# A nanobody against Bardet-Biedl syndrome 4

On the Bardet-Biedl syndrome 4 protein, this nanobody covers a patch of helices and an adjoining loop, where aliphatic side chains lie among glutamines and glutamates. Every structure and binding effect described here is computed by a predictive model, not measured.

Target sequence: LAWCIYYSWFLSFQVSSSPAATEPTKPRPKKAPELPLLERKNWLIYLLYVRRDYEECKAVIKEQLQESQGLCEYAVYVQALIFRLEGKIQESLELFQTCSILNPRSADNLKQVARSLFLLGKHKAAIEVYNEAAKLDEKDWEIS

Starting nanobody: EVQLVESGGGLVQAGGSLRLSCVASGISVRLSPLAWYRQPPGNERDWVATIVGALLTYADSVKGRFTVSRDNAKNTLYLQMNSLEPEDTATYYCWDARNDIWGQGTLVTVSS

In silico complex, binder last:
């Protein structure tokens, strides 16, 4: 079902939770939240989702979104997964589409969009999006 | 080419209601991560609410009083403000998170 997507997502999670960085020697001026703050509860969201504790997972997702002013890709991604499990396929699709807007280089986000489109019976659109996802996988190889 | 235009601000008595509009062009209101911010006089912009698909997130100061919605046919984002208080006085902006584009803002003044 989502084994390959889950594996890619898990690897992305591990990269995101690399040792909380100490003070980077970076510049000064940014309005953007620091990555450790945005990632603080991602591990808990992951654990609760894998344990199938979906109600508690949704509660932690809500807290994370509150702290990130509504903009945490990972929290949105897991919420979209939960919506799909609950049969709310249209709501799930919209969240995966937003994830793709927030992170346009992620083939995983596009694959989730395609899956949700397929479940909605929009097969031509699903094929087009899946082809876009495949192109991103090829470009990741070239960029890396 | 991305533009956001807010409207609907004005003077209102405390306890009153207003609905703000943000008309978008160059992006889809349905798909874009959008937010409302406000800037009280003499202060910095404060986050008000964010809409991401079916997810709505509100700042604690407005929760229960403000509601975000959209009309995809008009490509418009709305902020319904109820039970207004003088501290809600501010210029209200919509923001496109992906492109980091702000509207011009619309002034809301709540008199006591």
């Amino acid at each position: 079902l989502a084994w390959c997507i889950y594996y890619s997502w898990f690897l992305s999670f591990q990269v995101s939770s690399s040792p909380a960085a100490t003070e980077p020697t970076k510049p000064r001026p940014k309005k953007a939240p620091e990555l450790p703050l945005l990632e603080r509860k991602n591990w808990l969201i992951y654990l609760l989702y894998v344990r199938r504790d979906y109600e508690e997972c949704k509660a932690v997702i809500k807290e994370q979104l509150q702290e990130s002013q509504g903009l945490c890709e990972y929290a949105v991604y897991v919420q979209a997964l939960i919506f799909r499990l609950e049969g709310k396929i249209q709501e799930s699709l919209e969240l995966f589409q937003t994830c793709s807007i927030l992170n346009p280089r992620s083939a995983d986000n596009l694959k989730q969009v395609a899956r949700s489109l397929f479940l909605l019976g929009k097969h031509k659109a699903a094929i087009e999006v899946y082809n876009e996802a495949a192109k991103l996988d090829e470009k990741d190889w070239e960029i890396s | 080419e991305v533009q956001l235009v807010e409207s609907g601000g004005g003077l209102v008595q405390a306890g009153g209601s207003l609905r703000l509009s943000c008309v978008a062009s160059g992006i889809s209101v349905r798909l874009s991560p959008l937010a409302w911010y406000r800037q009280p006089p003499g202060n910095e912009r404060d986050w008000v609410a964010t809409i991401v698909g079916a997810l709505l997130t509100y700042a604690d100061s407005v929760k229960g009083r403000f509601t975000v919605s959209r009309d995809n046919a008009k490509n418009t984002l709305y902020l319904q403000m109820n039970s207004l208080e003088p501290e809600d006085t501010a210029t209200y902006y919509c923001w496109d998170a992906r492109n980091d584009i702000w509207g011009q803002g619309t002034l809301v003044t709540v008199s006591s």

Numbering is sequential along each chain rather than by an antibody scheme. Residues belong to the binder unless marked as the target's. Each variant is made from, and compared with, the working design, initially the starting nanobody.

## W95Y

W95Y, in CDR3, is predicted to be harmless. Tryptophan rests against target L71, while the smaller tyrosine finds no steady partner. That hydrophobic contact seems dispensable, but nothing is gained and W95 stays.

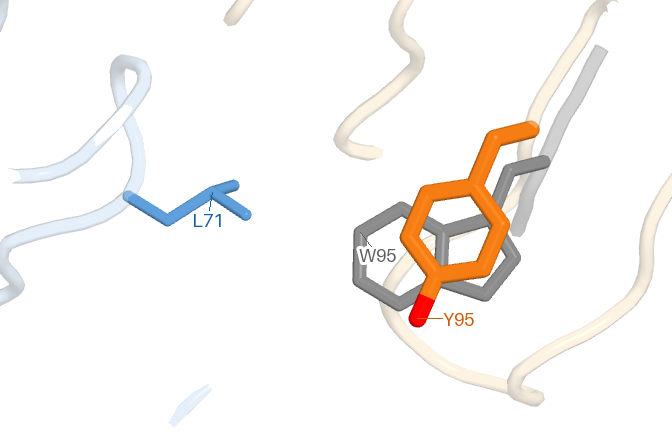
W95Y near target L71, with the old side chain gray, the new one orange and target residues blue. Throughout, dashed lines are the polar contacts of just the one model drawn; the text counts only contacts that most of the models share.

## A54S

With A54S in CDR2, the nanobody is more likely to bind, by the model. Alanine sits against target E91, whereas serine only grazes target F83, E91 and L95. A small hydroxyl may suit this partly charged edge, though no new hydrogen bond accounts for the gain. S54 joins the working design.

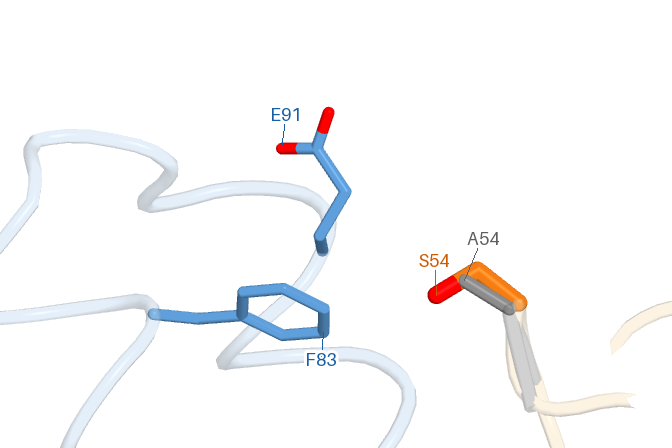
A54S beside target F83 and E91, with the old binder laid onto the new pose.

## T57N

The CDR2 edit T57N is predicted to be harmless. Threonine meets target L65, Q66 and G70, and asparagine, similarly small and polar, keeps all but Q66. The edit is not retained.

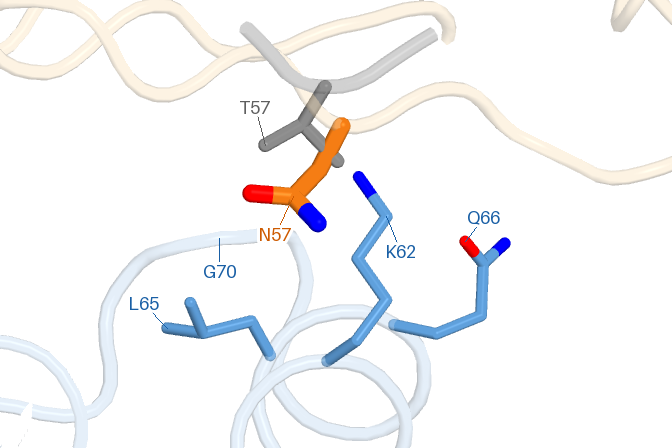
T57N among target K62, L65, Q66 and G70.

## T50S + V52L + R98F

This combination is predicted to be very harmful. Beforehand, T50 hydrogen-bonds to the backbone of target Q69, V52 nestles against target V76 and T98, and R98 lies along target I101, bonding to its backbone. Afterwards the model cannot place the binder reliably, so no single edit can be blamed from this variant, which is dropped.

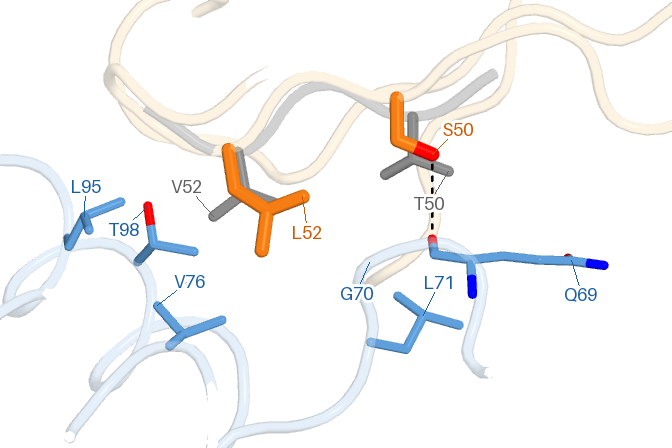
T50S and V52L with target Q69, G70, L71, V76, L95 and T98.

## R98F

On its own, R98F in CDR3 leaves the binder far less likely to bind, by the model. Phenylalanine still touches target I101 but has no side-chain donor for its backbone, and the bond from K63 to target Q66 also disappears. Hydrophobic contact apparently cannot replace arginine's flexible, polar reach. This edit could suffice to explain the preceding loss, and R98 stays.

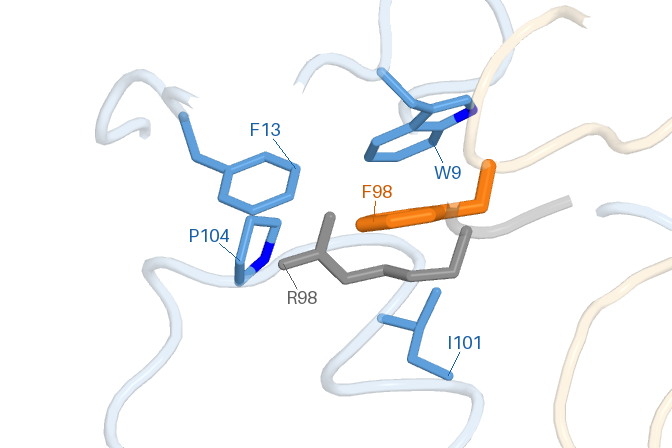
R98F amid target W9, F13, I101 and P104.

## W95R

The model predicts W95R to be harmless. Arginine merely brushes target L71, where tryptophan makes fuller contact, again suggesting that little depends on this pairing. The working design is unchanged.

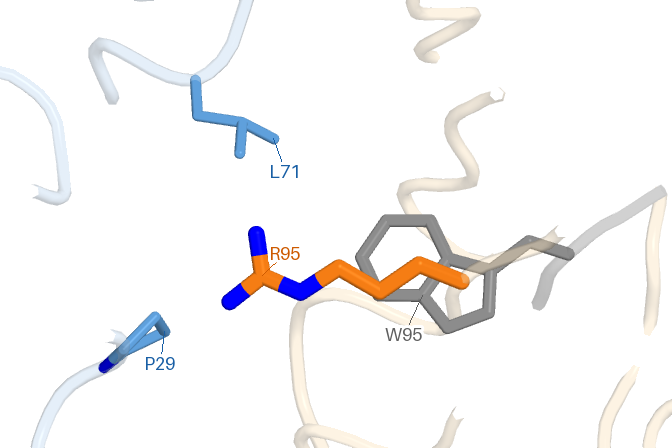
W95R near target P29 and L71.

## T57Y + Y58T + R98W

Together these edits are predicted to be harmful. Y57 keeps target L65 and G70, T58 loses the backbone hydrogen bond to target Q66, and W98 leaves target I101 for target C4 and P104. The pose shifts, and the salt bridge from R30 to target E94 breaks. Losing arginine at 98 is a plausible cause, although the edits cannot be separated. None is kept.

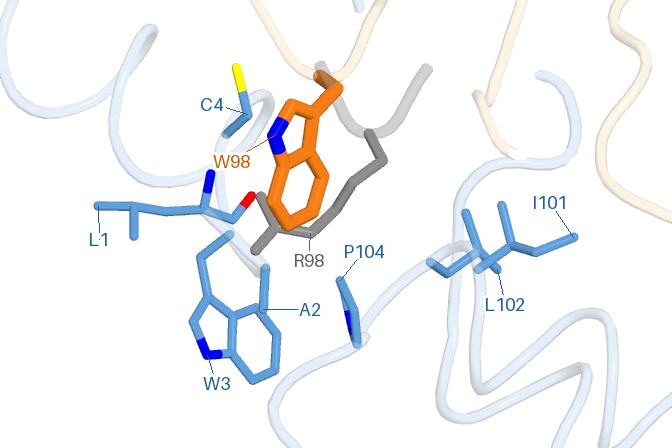
R98W with target C4, I101, L102 and P104 among its neighbors.

## L31Q + T50Q + S54N

This variant is much less likely to bind, by the model. Originally, L31 touches target Q97 and bonds through its backbone to target T98, T50 fits against the target's Q69–L71 loop, and S54 makes only light contact. No dependable arrangement emerges for the variant. A longer side chain at 50 might crowd the loop, but that is conjecture, and all three edits are discarded.

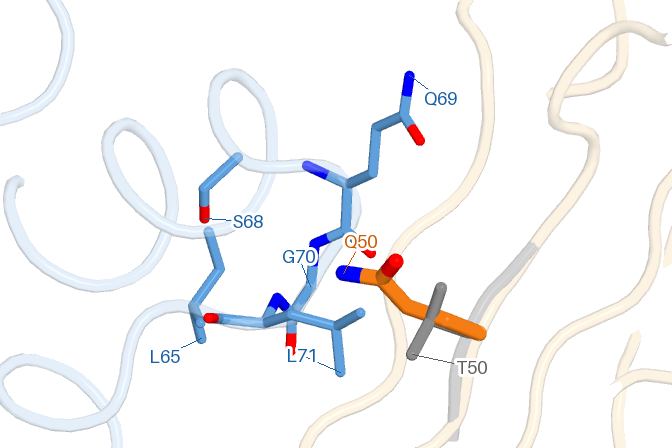
T50Q near target L65 and Q69–L71, with the variant laid onto the earlier design's pose.

## Y58Q

Y58Q, in CDR2, is predicted to be harmless. The hydrogen bond to target Q66 comes from the binder's backbone, so it survives removal of the ring. K63 loses its own bond to that target residue at no evident cost. Y58 remains.

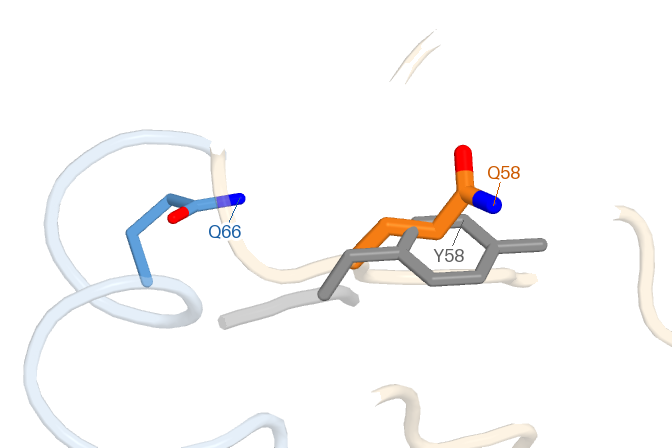
Y58Q beside target Q66.

## V29I + T57N + D100N

The prediction for this trio is that it is helpful. Neither position 29 in CDR1 nor 100 in CDR3 touches the target steadily, before or after, and N57 retains only target G70. R30 loses its salt bridge, A97 leaves target L71, and R98 loses its bond to the backbone of target I101, so that bond alone cannot be what makes arginine valuable. The contacts do not explain the gain, and no edit can claim it individually. All three enter the working design.

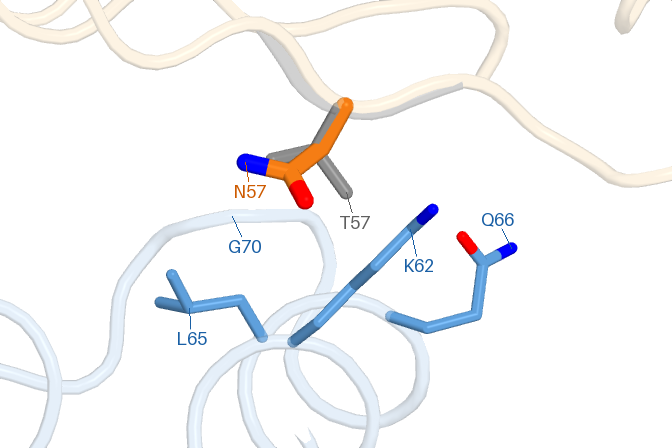
T57N among target K62, L65, Q66 and G70, with the old binder laid onto the new pose.

## S54H

Introducing S54H makes the nanobody less likely to bind, by the model. In place of serine's glancing contacts, histidine presses on target E91 and hydrogen-bonds to target E94. More contact is not necessarily better: the ring may be too bulky for this edge. Serine stays.

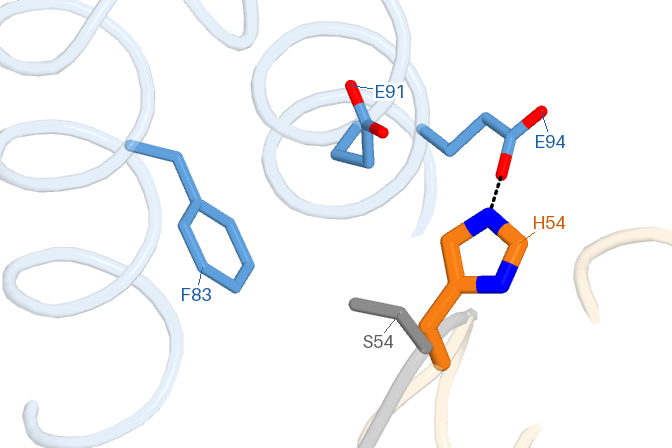
S54H with target F83, E91 and E94.

## V52I + G53A + N100D

As a group, these are predicted to be harmless. I52 meets target V76 and T98 just as valine does, A53 skims target E94 and L95 like glycine, and position 100 remains unengaged. CDR2 seems to have room for the added carbons without profiting from them, and the edits are set aside.

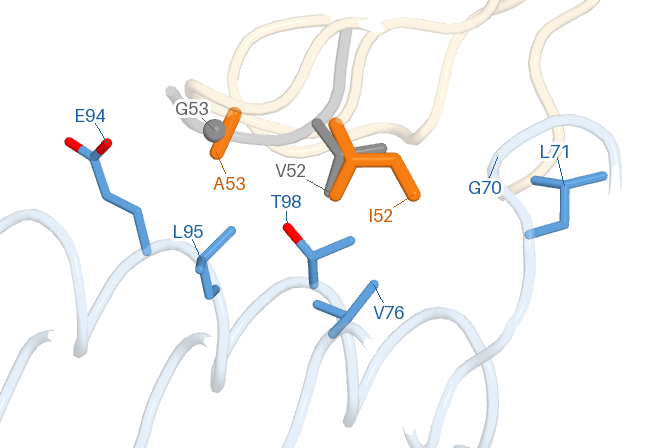
V52I and G53A near target V76, E94, L95 and T98.

## L31N

In CDR1, L31N is predicted to be harmless. Leucine's contact with target Q97 and its backbone bond to target T98 give way to a hydrogen bond with target Q97. An amide is a natural partner for glutamine, and the exchange looks even. L31 is retained.

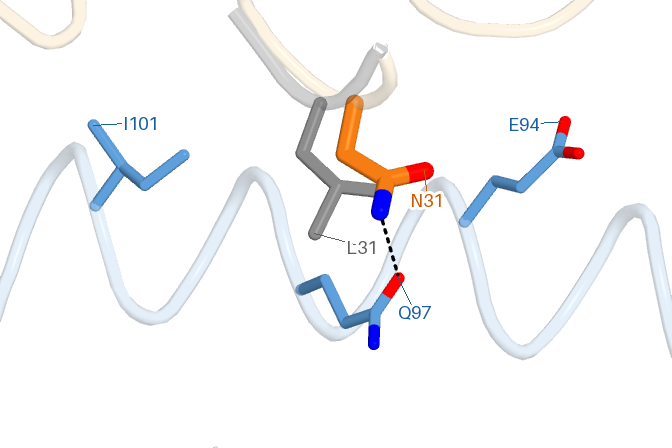
L31N near target E94, Q97 and I101.

## R98I

By the model, R98I leaves the binder less likely to bind. Arginine here lies against target I101, while isoleucine reaches both target I101 and L102. As with phenylalanine, a nonpolar replacement fares worse despite its hydrophobic neighbors, which suggests that arginine's length or charge matters. The edit is rejected.

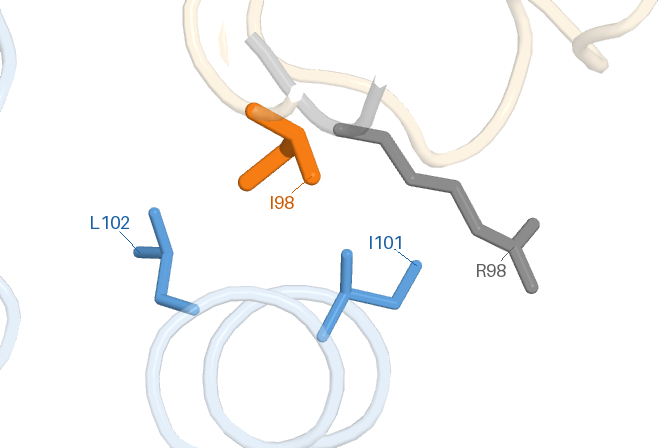
R98I against target I101 and L102.

## N100D

Restoring aspartate with N100D is predicted to be harmless. The pose moves, but neither side chain holds a steady target contact. The earlier three-edit gain therefore seems not to need asparagine here, though the working design keeps it.

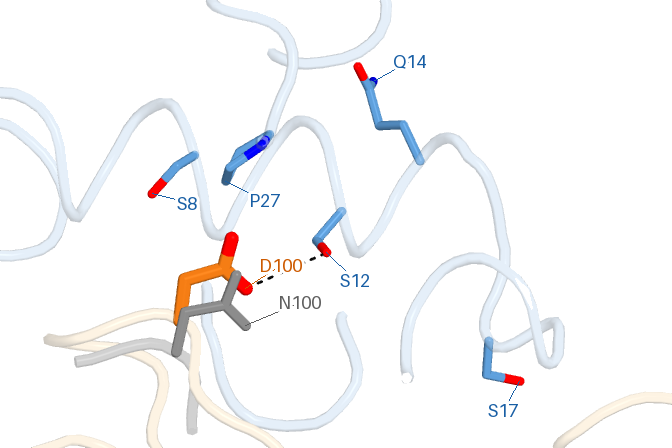
N100D near target S8, S12, Q14, S17 and P27.

## P33G

P33G, in CDR1, leaves the nanobody about as likely to bind, by the model. Proline contacts target L71, T98 and L102, whereas glycine just grazes target I101. The binder resettles: V52 gains target I101 and L102 and a backbone hydrogen bond to target T98, while L31, W47 and T50 shed contacts. Gains and losses may cancel, and the edit is not adopted.

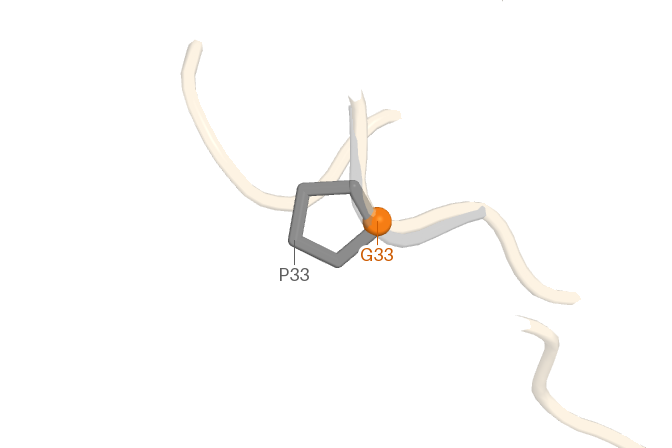
P33G, with the old binder laid onto the new pose and no target residue close enough to draw.

## N100L

The model finds N100L harmless as well. Leucine reaches target S8, which asparagine does not, while P33 loses target L102. With charged, polar and nonpolar residues all accepted, position 100 appears permissive. N100 stays.

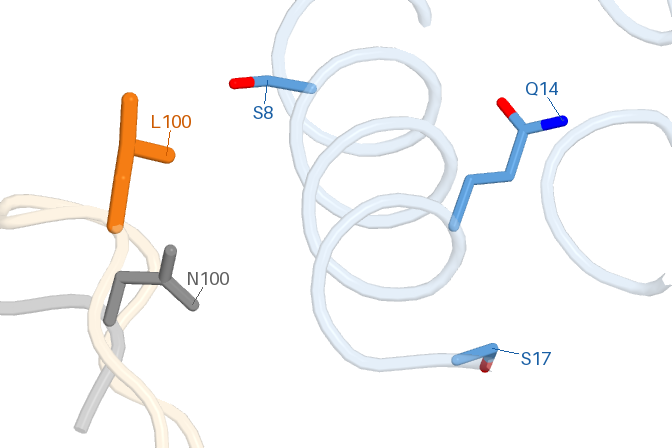
N100L near target S8, Q14 and S17.

## P33A

P33A is predicted to be helpful. Alanine touches target L71, I101 and L102 only lightly, replacing proline's firmer contacts. As the pose shifts, V52 leaves target V76, bonds through its backbone to target T98 and settles against target I101 and L102. Glycine allows the same new contacts without a net gain, so alanine may offer the needed room while keeping the loop less floppy. The edit is carried forward.

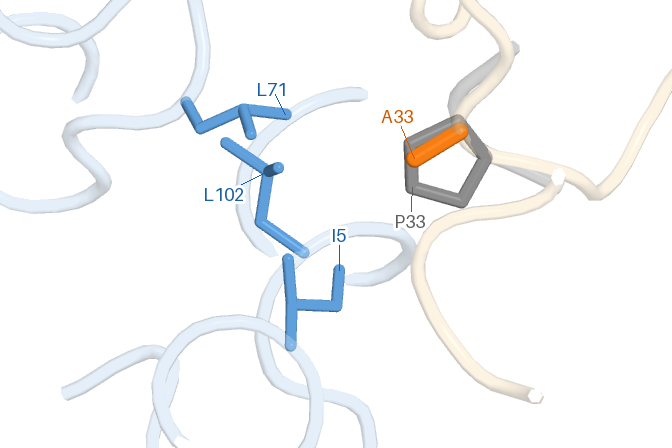
P33A near target I5, L71 and L102, with the old binder laid onto the new pose.

## The resulting design

The best design overall carries V29I + P33A + A54S + T57N + D100N. By the model, it is far more likely to bind than the starting nanobody, and its interface is predicted with confidence.

Final sequence: EVQLVESGGGLVQAGGSLRLSCVASGISIRLSALAWYRQPPGNERDWVATIVGSLLNYADSVKGRFTVSRDNAKNTLYLQMNSLEPEDTATYYCWDARNNIWGQGTLVTVSS

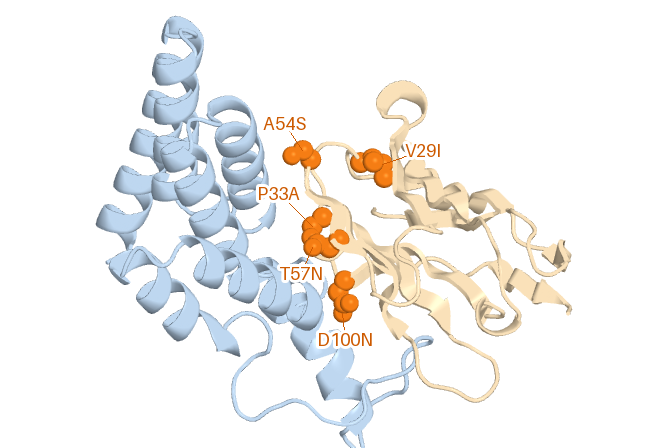
The final complex, with the target pale blue, the binder pale orange and side chains that differ from the start as orange spheres.

## What this target wants

The predictions favor aliphatic CDR2 residues on the target's helices: V52 against target T98, I101 and L102, and L55 against target V76, L95 and T98. The target's Q66–L71 stretch is held by hydrogen bonds from Y37 and T50 to target Q69 and from the backbone of Y58 to target Q66, with W47 alongside. Y37, W47 and L55 are never varied, and T50 and V52 change only in combinations, so their roles are inferred from the structure.

The clearest preference is for arginine at 98, which in the final model bonds to the backbone of target I101, rests on target P104 and uses its own backbone to reach target S8. Small side chains are favored at two other sites, alanine at 33 and serine at 54. Positions 31, 57, 58, 95 and 100 tolerate the single edits tried. The predictions argue against hydrophobic replacements at 98, a bulky ring at 54, and judging an edit simply by the contacts it adds.